Engineer: The site includes a cysteine, out on the tail of a bacterial four-helix bundle protein. The binder is an antibody Fv, with each chain numbered sequentially.

The target is: MQEAKFSFEDLEVWKKAVEFASNVIRLTEKIETDRKHYRLIENCESAASSIAANIAEGKGRYSKKEFVHFLYIARGSLYESITQLIIFHKNEWISMEDIQRIKIDGGVIGKMISSLINSIKEGNLIACSP

The starting binder is: VH: EVKLLESGPGLVQPSQTLSLTCTVSGFSLTSYHVSWVRQPPGKGLEWIAAIADDGSTYYNSALKSRLSINRDTSKSQVFLKMNSLQTEDTAIYFCTRSQIGEPFPYWGPGTMVTVSS VL: DIQMTQSPPSLSASLGDKVTITCQASQDISFNLAWYQQKPGKAPRQLIRYADILQLGTPSRFSGSGSGRDFSFSISNVASEDIASYYCLQDNRQLTFGAGTKLEIK

Predicted structure:
Amino acid sequence: MQEAKFSFEDLEVWKKAVEFASNVIRLTEKIETDRKHYRLIENCESAASSIAANIAEGKGRYSKKEFVHFLYIARGSLYESITQLIIFHKNEWISMEDIQRIKIDGGVIGKMISSLINSIKEGNLIACSP
Amino acid sequence: EVKLLESGPGLVQPSQTLSLTCTVSGFSLTSYHVSWVRQPPGKGLEWIAAIADDGSTYYNSALKSRLSINRDTSKSQVFLKMNSLQTEDTAIYFCTRSQIGEPFPYWGPGTMVTVSS
Amino acid sequence: DIQMTQSPPSLSASLGDKVTITCQASQDISFNLAWYQQKPGKAPRQLIRYADILQLGTPSRFSGSGSGRDFSFSISNVASEDIASYYCLQDNRQLTFGAGTKLEIK
Repeated sequence: MQEAKFSFEDLEVWKKAVEFASNVIRLTEKIETDRKHYRLIENCESAASSIAANIAEGKGRYSKKEFVHFLYIARGSLYESITQLIIFHKNEWISMEDIQRIKIDGGVIGKMISSLINSIKEGNLIACSP
Repeated sequence: EVKLLESGPGLVQPSQTLSLTCTVSGFSLTSYHVSWVRQPPGKGLEWIAAIADDGSTYYNSALKSRLSINRDTSKSQVFLKMNSLQTEDTAIYFCTRSQIGEPFPYWGPGTMVTVSS
Repeated sequence: DIQMTQSPPSLSASLGDKVTITCQASQDISFNLAWYQQKPGKAPRQLIRYADILQLGTPSRFSGSGSGRDFSFSISNVASEDIASYYCLQDNRQLTFGAGTKLEIK
């Protein structure tokens, strides 16, 4: 069967952001706490999934300025999710190994987003949406 | 299985027009940029032209007056034309795929063009 | 146009050495720099992008660093298969390659 594909699915940063969000969800599903902290956990998952969602939304816009706007929002969502995971680690909800891996993966995504923003602002070759 | 393959005339005479074709497979020309990069014998790499996913064209400013790039998306082909050839245009010509933030991860094997009388 | 100054133009190394190649941009290009390996008779292969992000399949003995204007590329534990020319590329505006560095093994 031939796989249907949207144009934003070709962006490497989108692919990595999807995998990052998936990994965050798998990690948070294992969290056990003495009290219910469902809202904090759900906010972290929402921030993580918002990274890819904002990249895709920006790619769907026709202007360079709007794409940059959504890329900034995506980077903000990345920082929010990383901050919340650090908080979870300080409460011993996730291990040192988990937080180190997440920070490495997030750092790569952050560099990809920042370099993409700069390329668009400097007038480099840009993929334009149909 | 992304592939790019260049084809061209091999030997051409000065003042003639070079016509090169890049045939691609494994991706749509409407989703990616395709660029031409050349390398004179024993020398470095020089980007010369690109056609974006939306059909916009870009040229190396030093060569722009002699260059034309276009494509046929239904045949998965990109065409480069260079007028008024000179011996210093002798080079291997590569086509390569890119997208924003991801310069040139896929290259063709290149085609040698010799400009000689 | 952005000028890329790559040095040295050639290197000679023994197996197991660490070698370093530099590229300097004429203006700020943020992280928009990639490194390519070109073996004789072959098309270039991208090893690193965004200054320091290794492409899938690039051995961990390769590394990159830098931002803004000054960038470095290093090979630790040089092996015989590393005989090649190496190029930096900026893609910030109007794509410019460095002049290249030829690596030879003693």

What does the site look like?

Analyst: The target offers a helical face running from Val108 to Glu122, an acidic patch at Asp10 and Glu12, and the tail from Asn124 to Pro130. All structures and binding outcomes here are predictions, with no measured affinities behind them. Each mutant is compared with the reference, the best design so far.

Engineer: What about heavy Asp53 to Asn with light Ser30 to Ala?

Analyst: Asp53, in CDR-H2, grazes target Lys59, while Ser30, in CDR-L1, has no steady contact. Predicted binding is about the same, so the reference stays. Asn53 hydrogen-bonds to target Ser129 and Ala30 brushes target Asn118, apparently too peripherally to matter.

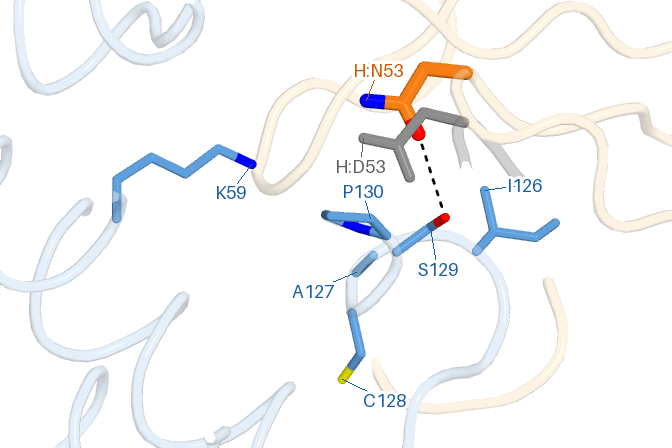
Heavy Asp53 to Asn near target Lys59 and Ser129, with the old side chain gray, the new one orange and target residues blue. Here and below, any dashes link polar atoms that lie close in one sampled model; some don't hold up in repeat predictions, and the text doesn't count them.

Engineer: And heavy Tyr32 to Arg with light Ile53 to Thr?

Analyst: Tyr32, in CDR-H1, rests against target Asp10, and Ile53, in CDR-L2, against target Val108 and Lys111. The calculation strongly disfavors this pair. No reliable pose emerges. Losing either the ring or the hydrophobic contact could be responsible.

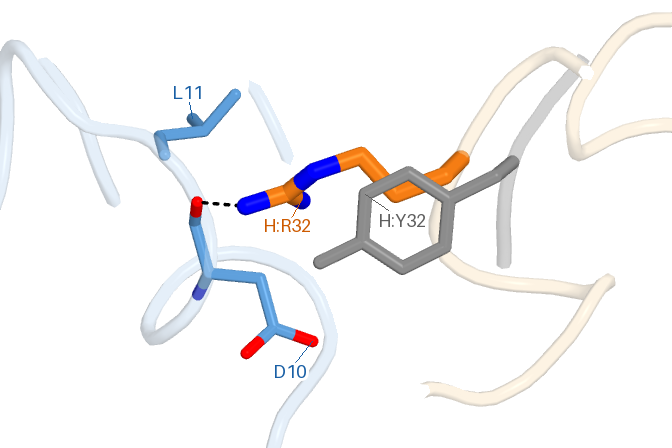
Heavy Tyr32 to Arg beside target Asp10 and Leu11.

Engineer: How does light Ser30 to Leu fare?

Analyst: The serine has no lasting hold on the target. Binding is about as likely as before, by the model, and the reference stands. Leucine reaches target Asn118, but this edge contact seems to add little.

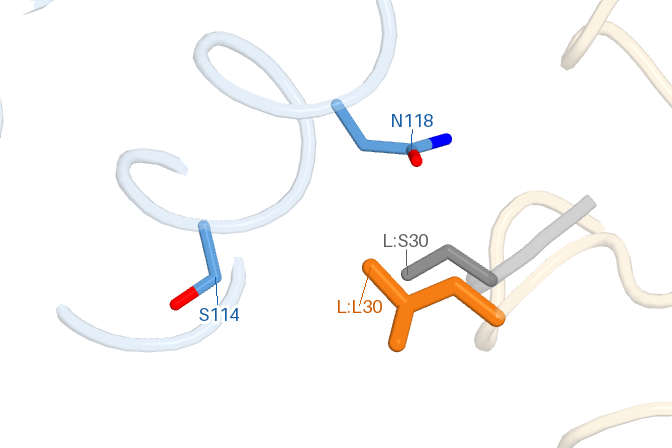
Light Ser30 to Leu near target Ser114 and Asn118.

Engineer: What about light Asn32 to Leu?

Analyst: This CDR-L1 asparagine only skims target Ser115 and Asn118. The mutation is predicted to strengthen binding and becomes the reference. Leucine packs against both, probably filling the space along the helix better. The pose shifts: heavy Gly101 gains a backbone hydrogen bond to target Ser115 and heavy Ile100 meets target Ser119, though heavy Tyr58 leaves target Leu125 and light Arg49 nears the similarly charged target Lys16.

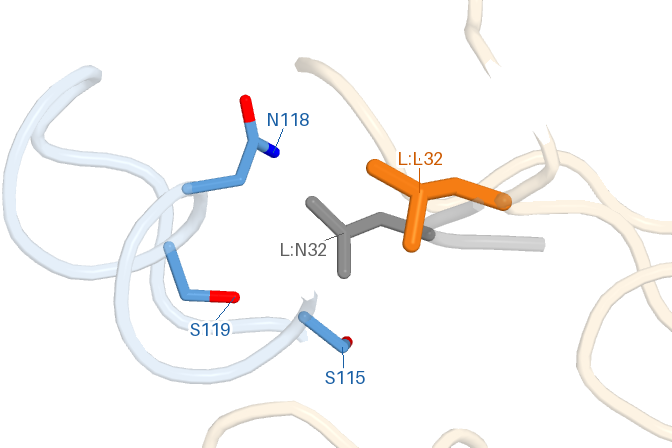
Light Asn32 to Leu beside target Ser115, Asn118 and Ser119.

Engineer: And heavy Asp53 to Tyr with heavy Pro103 to Ala?

Analyst: Neither Asp53 nor Pro103, in CDR-H3, steadily touches the target in the reference. This mutant is much less likely to bind, by the model. Tyr53 lies against target Cys128 and Ser129, while Ala103 remains out of contact. The pose moves, parting heavy Ser31 from target Asp10 and heavy Gln99 from target Leu11. The bulky ring or a loosened loop could be the cause.

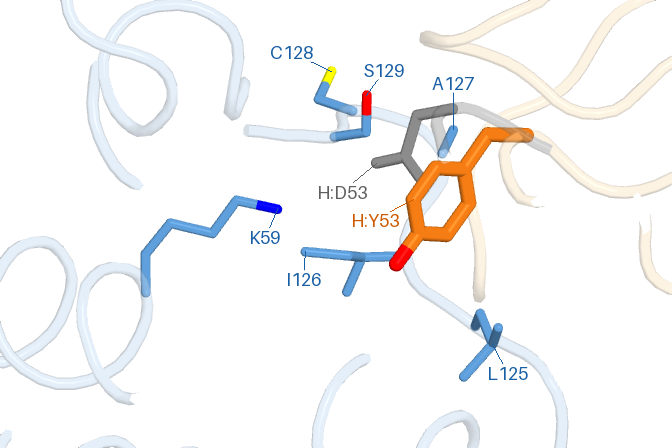
Heavy Asp53 to Tyr near target Cys128 and Ser129.

Engineer: What does light Gln94 to Arg do?

Analyst: Gln94, in CDR-L3, leans on target Ser129 and Pro130. The calculation has no real preference, so the reference is unchanged. Arg94 makes a backbone hydrogen bond with target Asn124, and the pose shifts, taking heavy Glu102 off target Glu12. This looks like an even trade.

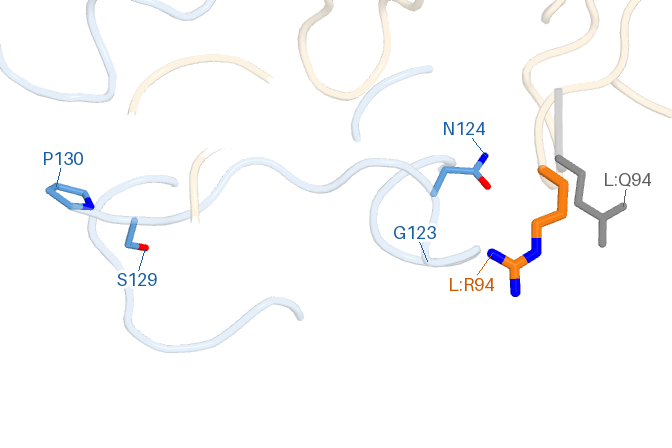
Light Gln94 to Arg near target Asn124, Ser129 and Pro130.

Engineer: And heavy Tyr32 to Leu?

Analyst: The tyrosine now both packs against target Asp10 and hydrogen-bonds to its backbone. Replacing it is predicted to weaken binding. Leucine keeps no steady contact and the pose shifts, although heavy Tyr58 regains target Leu125. The acidic patch seems to suit a ring with a hydrogen-bond donor.

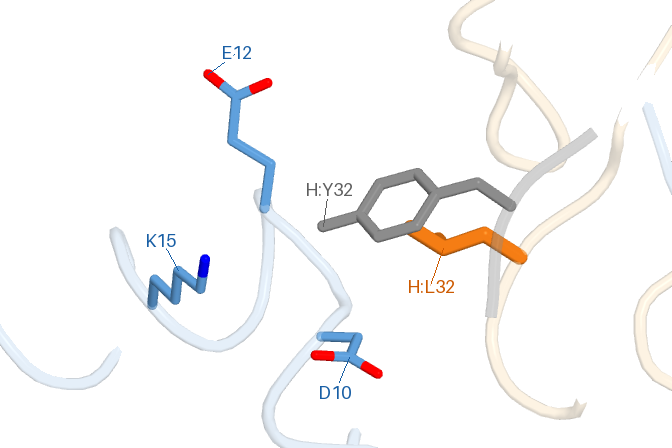
Heavy Tyr32 to Leu near target Asp10, Glu12 and Lys15.

Engineer: What about light Leu95 to Gln?

Analyst: Leu95, in CDR-L3, sits against target Ala127. Predicted binding becomes far weaker. The model finds no dependable pose, perhaps because a polar amide spoils a hydrophobic seat for the tail.

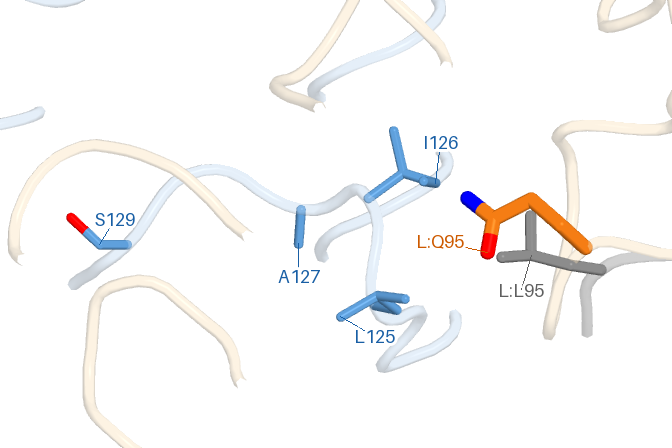
Light Leu95 to Gln near target Ile126 and Ala127.

Engineer: And heavy Ile100 to Glu with light Gln94 to Arg?

Analyst: Ile100, in CDR-H3, contacts target Leu116, Ser119 and Leu125, and Gln94 contacts target Ser129 and Pro130. The calculation favors this pair, and both mutations enter the reference. Glu100 keeps only Ser119. Arg94 makes its backbone hydrogen bond with target Asn124 and packs against target Cys128, while light Arg49 no longer crowds target Lys16. Arg94 alone was neutral, which suggests that the glutamate or the combination matters.

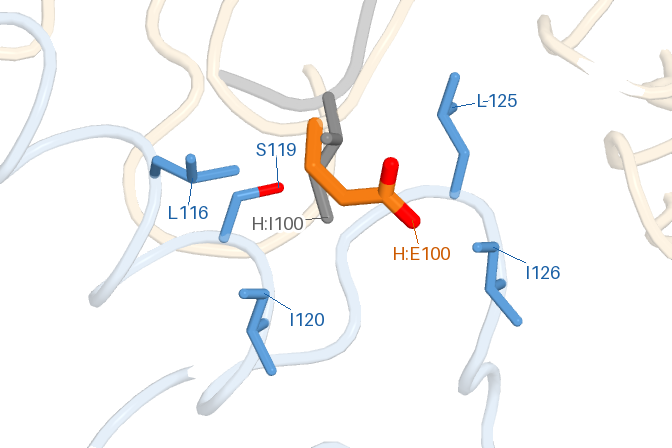
Heavy Ile100 to Glu near target Leu116, Ser119 and Leu125.

Engineer: What about heavy Gly26 to Ala?

Analyst: Gly26, in CDR-H1, has no steady target contact. The prediction hardly changes, and glycine stays. Alanine makes no contact either, so its methyl group presumably has little to act on.

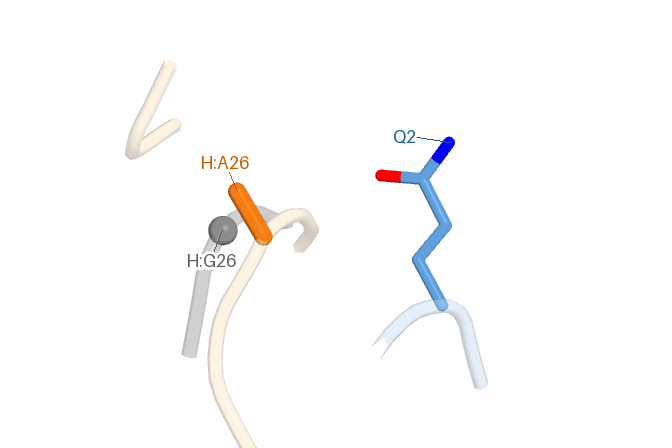
Heavy Gly26 to Ala near target Gln2.

Engineer: And heavy Pro105 to Asp?

Analyst: Pro105, in CDR-H3, stays clear of the target. This mutant is more likely to bind, by the model, and becomes the reference. Asp105 is also out of contact, so the effect is probably indirect, through loop shape. Heavy Tyr32 trades packing against target Asp10 for a hydrogen bond to target Glu12, and heavy Glu102 no longer brings its charge close to Glu12. Light Arg94 loses its bond to target Asn124.

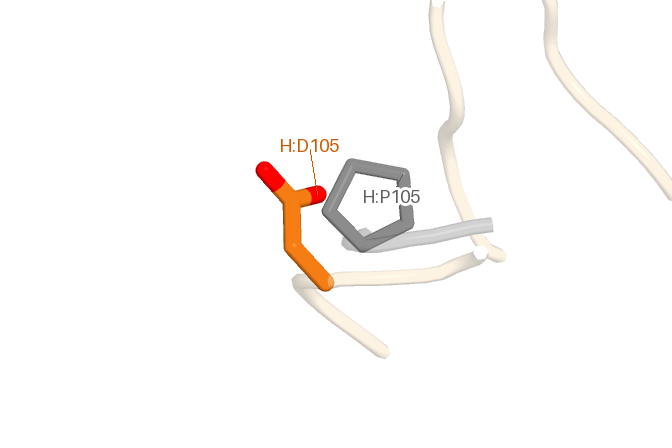
Heavy Pro105 to Asp, with no target residue close enough to draw.

Engineer: How about heavy Glu100 to Asp?

Analyst: Glu100 rests against target Ser119. The mutation is predicted to leave binding much as it is, so glutamate stays. The shorter acid just brushes target Leu116 and Ser119, and light Leu95 gains a backbone hydrogen bond with target Ala127. Close packing at position 100 seems dispensable.

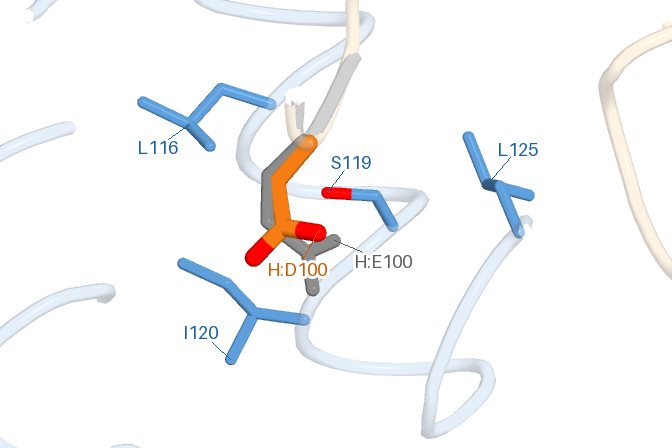
Heavy Glu100 to Asp near target Leu116 and Ser119.

Engineer: And heavy Arg97 to Lys?

Analyst: Arg97, at the base of CDR-H3, forms a salt bridge with target Glu12. Lysine is disfavored by the calculation. It makes no steady contact, and heavy Tyr32 drops its hydrogen bond to Glu12 and returns to target Asp10, while light Arg94 regains target Asn124. Charge alone seems insufficient without arginine's reach and broad guanidinium group.

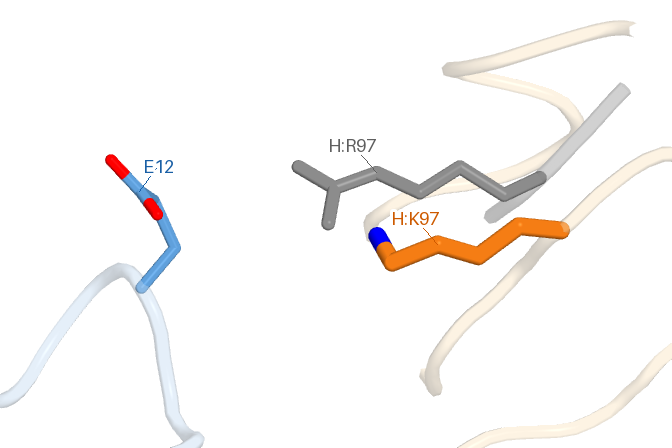
Heavy Arg97 to Lys near target Glu12.

Engineer: What about light Tyr50 to Met?

Analyst: Tyr50, in CDR-L2, covers target Lys111, Met112 and Ser115, with a backbone hydrogen bond to Lys111. The mutation is predicted to weaken binding sharply. Methionine keeps the Lys111 and Met112 contacts but misses Ser115. Light Leu32 and light Asn92 also let go of target Asn118, and heavy Tyr58 of target Leu125. The flat ring likely braces the binder along the helix in a way a flexible chain cannot.

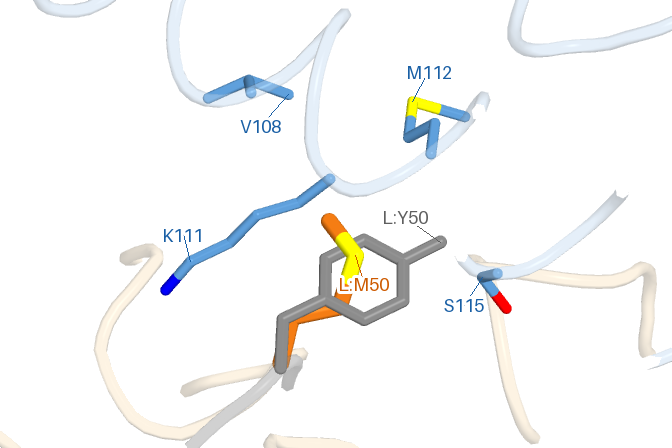
Light Tyr50 to Met beside target Lys111, Met112 and Ser115.

Engineer: And heavy Glu100 to Ile?

Analyst: Glu100 touches target Ser119, and this restores the starting residue. The mutant is less likely to bind, by the model. Isoleucine adds target Leu116, but heavy Arg97 and heavy Glu102 lose target Glu12, and heavy Trp47 loses target Ala127. Since aspartate is tolerated, an acid here may help position the loop, though its own contacts do not show how.

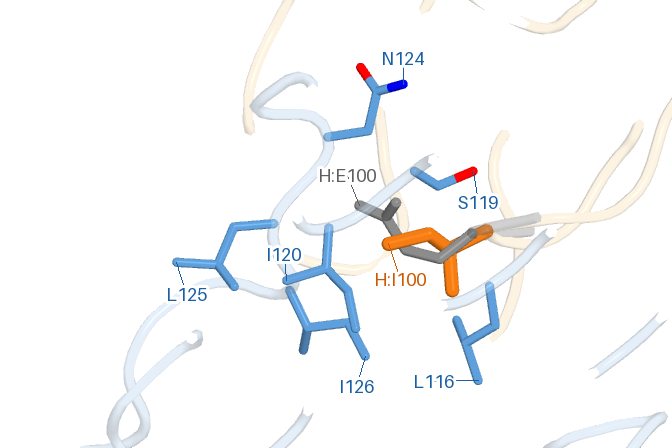
Heavy Glu100 to Ile near target Leu116 and Ser119.

Engineer: Which design comes out best?

Analyst: The one with light Asn32 to Leu, light Gln94 to Arg, heavy Ile100 to Glu and heavy Pro105 to Asp. It is predicted to bind far better than the start, with a confidently modelled interface.

Its sequences are: VH: EVKLLESGPGLVQPSQTLSLTCTVSGFSLTSYHVSWVRQPPGKGLEWIAAIADDGSTYYNSALKSRLSINRDTSKSQVFLKMNSLQTEDTAIYFCTRSQEGEPFDYWGPGTMVTVSS VL: DIQMTQSPPSLSASLGDKVTITCQASQDISFLLAWYQQKPGKAPRQLIRYADILQLGTPSRFSGSGSGRDFSFSISNVASEDIASYYCLQDNRRLTFGAGTKLEIK

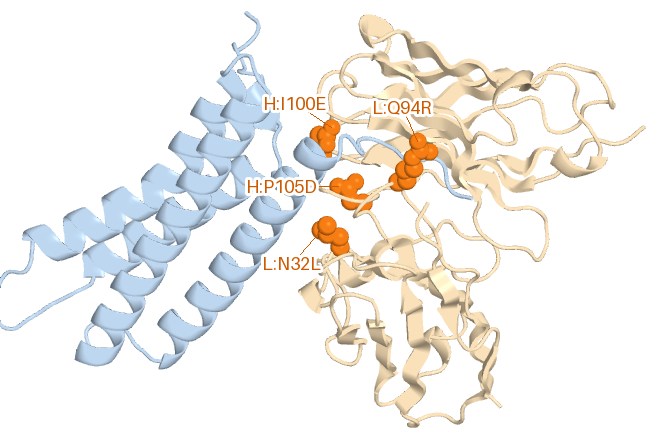
The final complex, with the target pale blue, the binder pale orange and the side chains that differ from the start as orange spheres.

Engineer: So what does this target want from a binder?

Analyst: On the target's helix, the predictions favor an aromatic ring at light 50 and leucine at light 32. Light Asp52 and light Arg93 flank these, forming salt bridges with target Lys111 and Glu122, though neither is varied here. At the acidic patch, they favor heavy Tyr32 and heavy Arg97, supported by hydrogen bonds from heavy Ser31 and heavy Gln99. At the tail, they favor hydrophobic light Leu95, with heavy Trp47 and heavy Tyr58 also packing there. In CDR-H3, they prefer an acid at heavy 100 and aspartate over proline at heavy 105.

They disfavor replacing heavy Tyr32 or light Tyr50 with the nonaromatic residues tried, swapping heavy Arg97 for lysine, and putting a polar amide at light 95. Extra contact alone, whether at light 30 or from isoleucine at heavy 100, brings no predicted gain.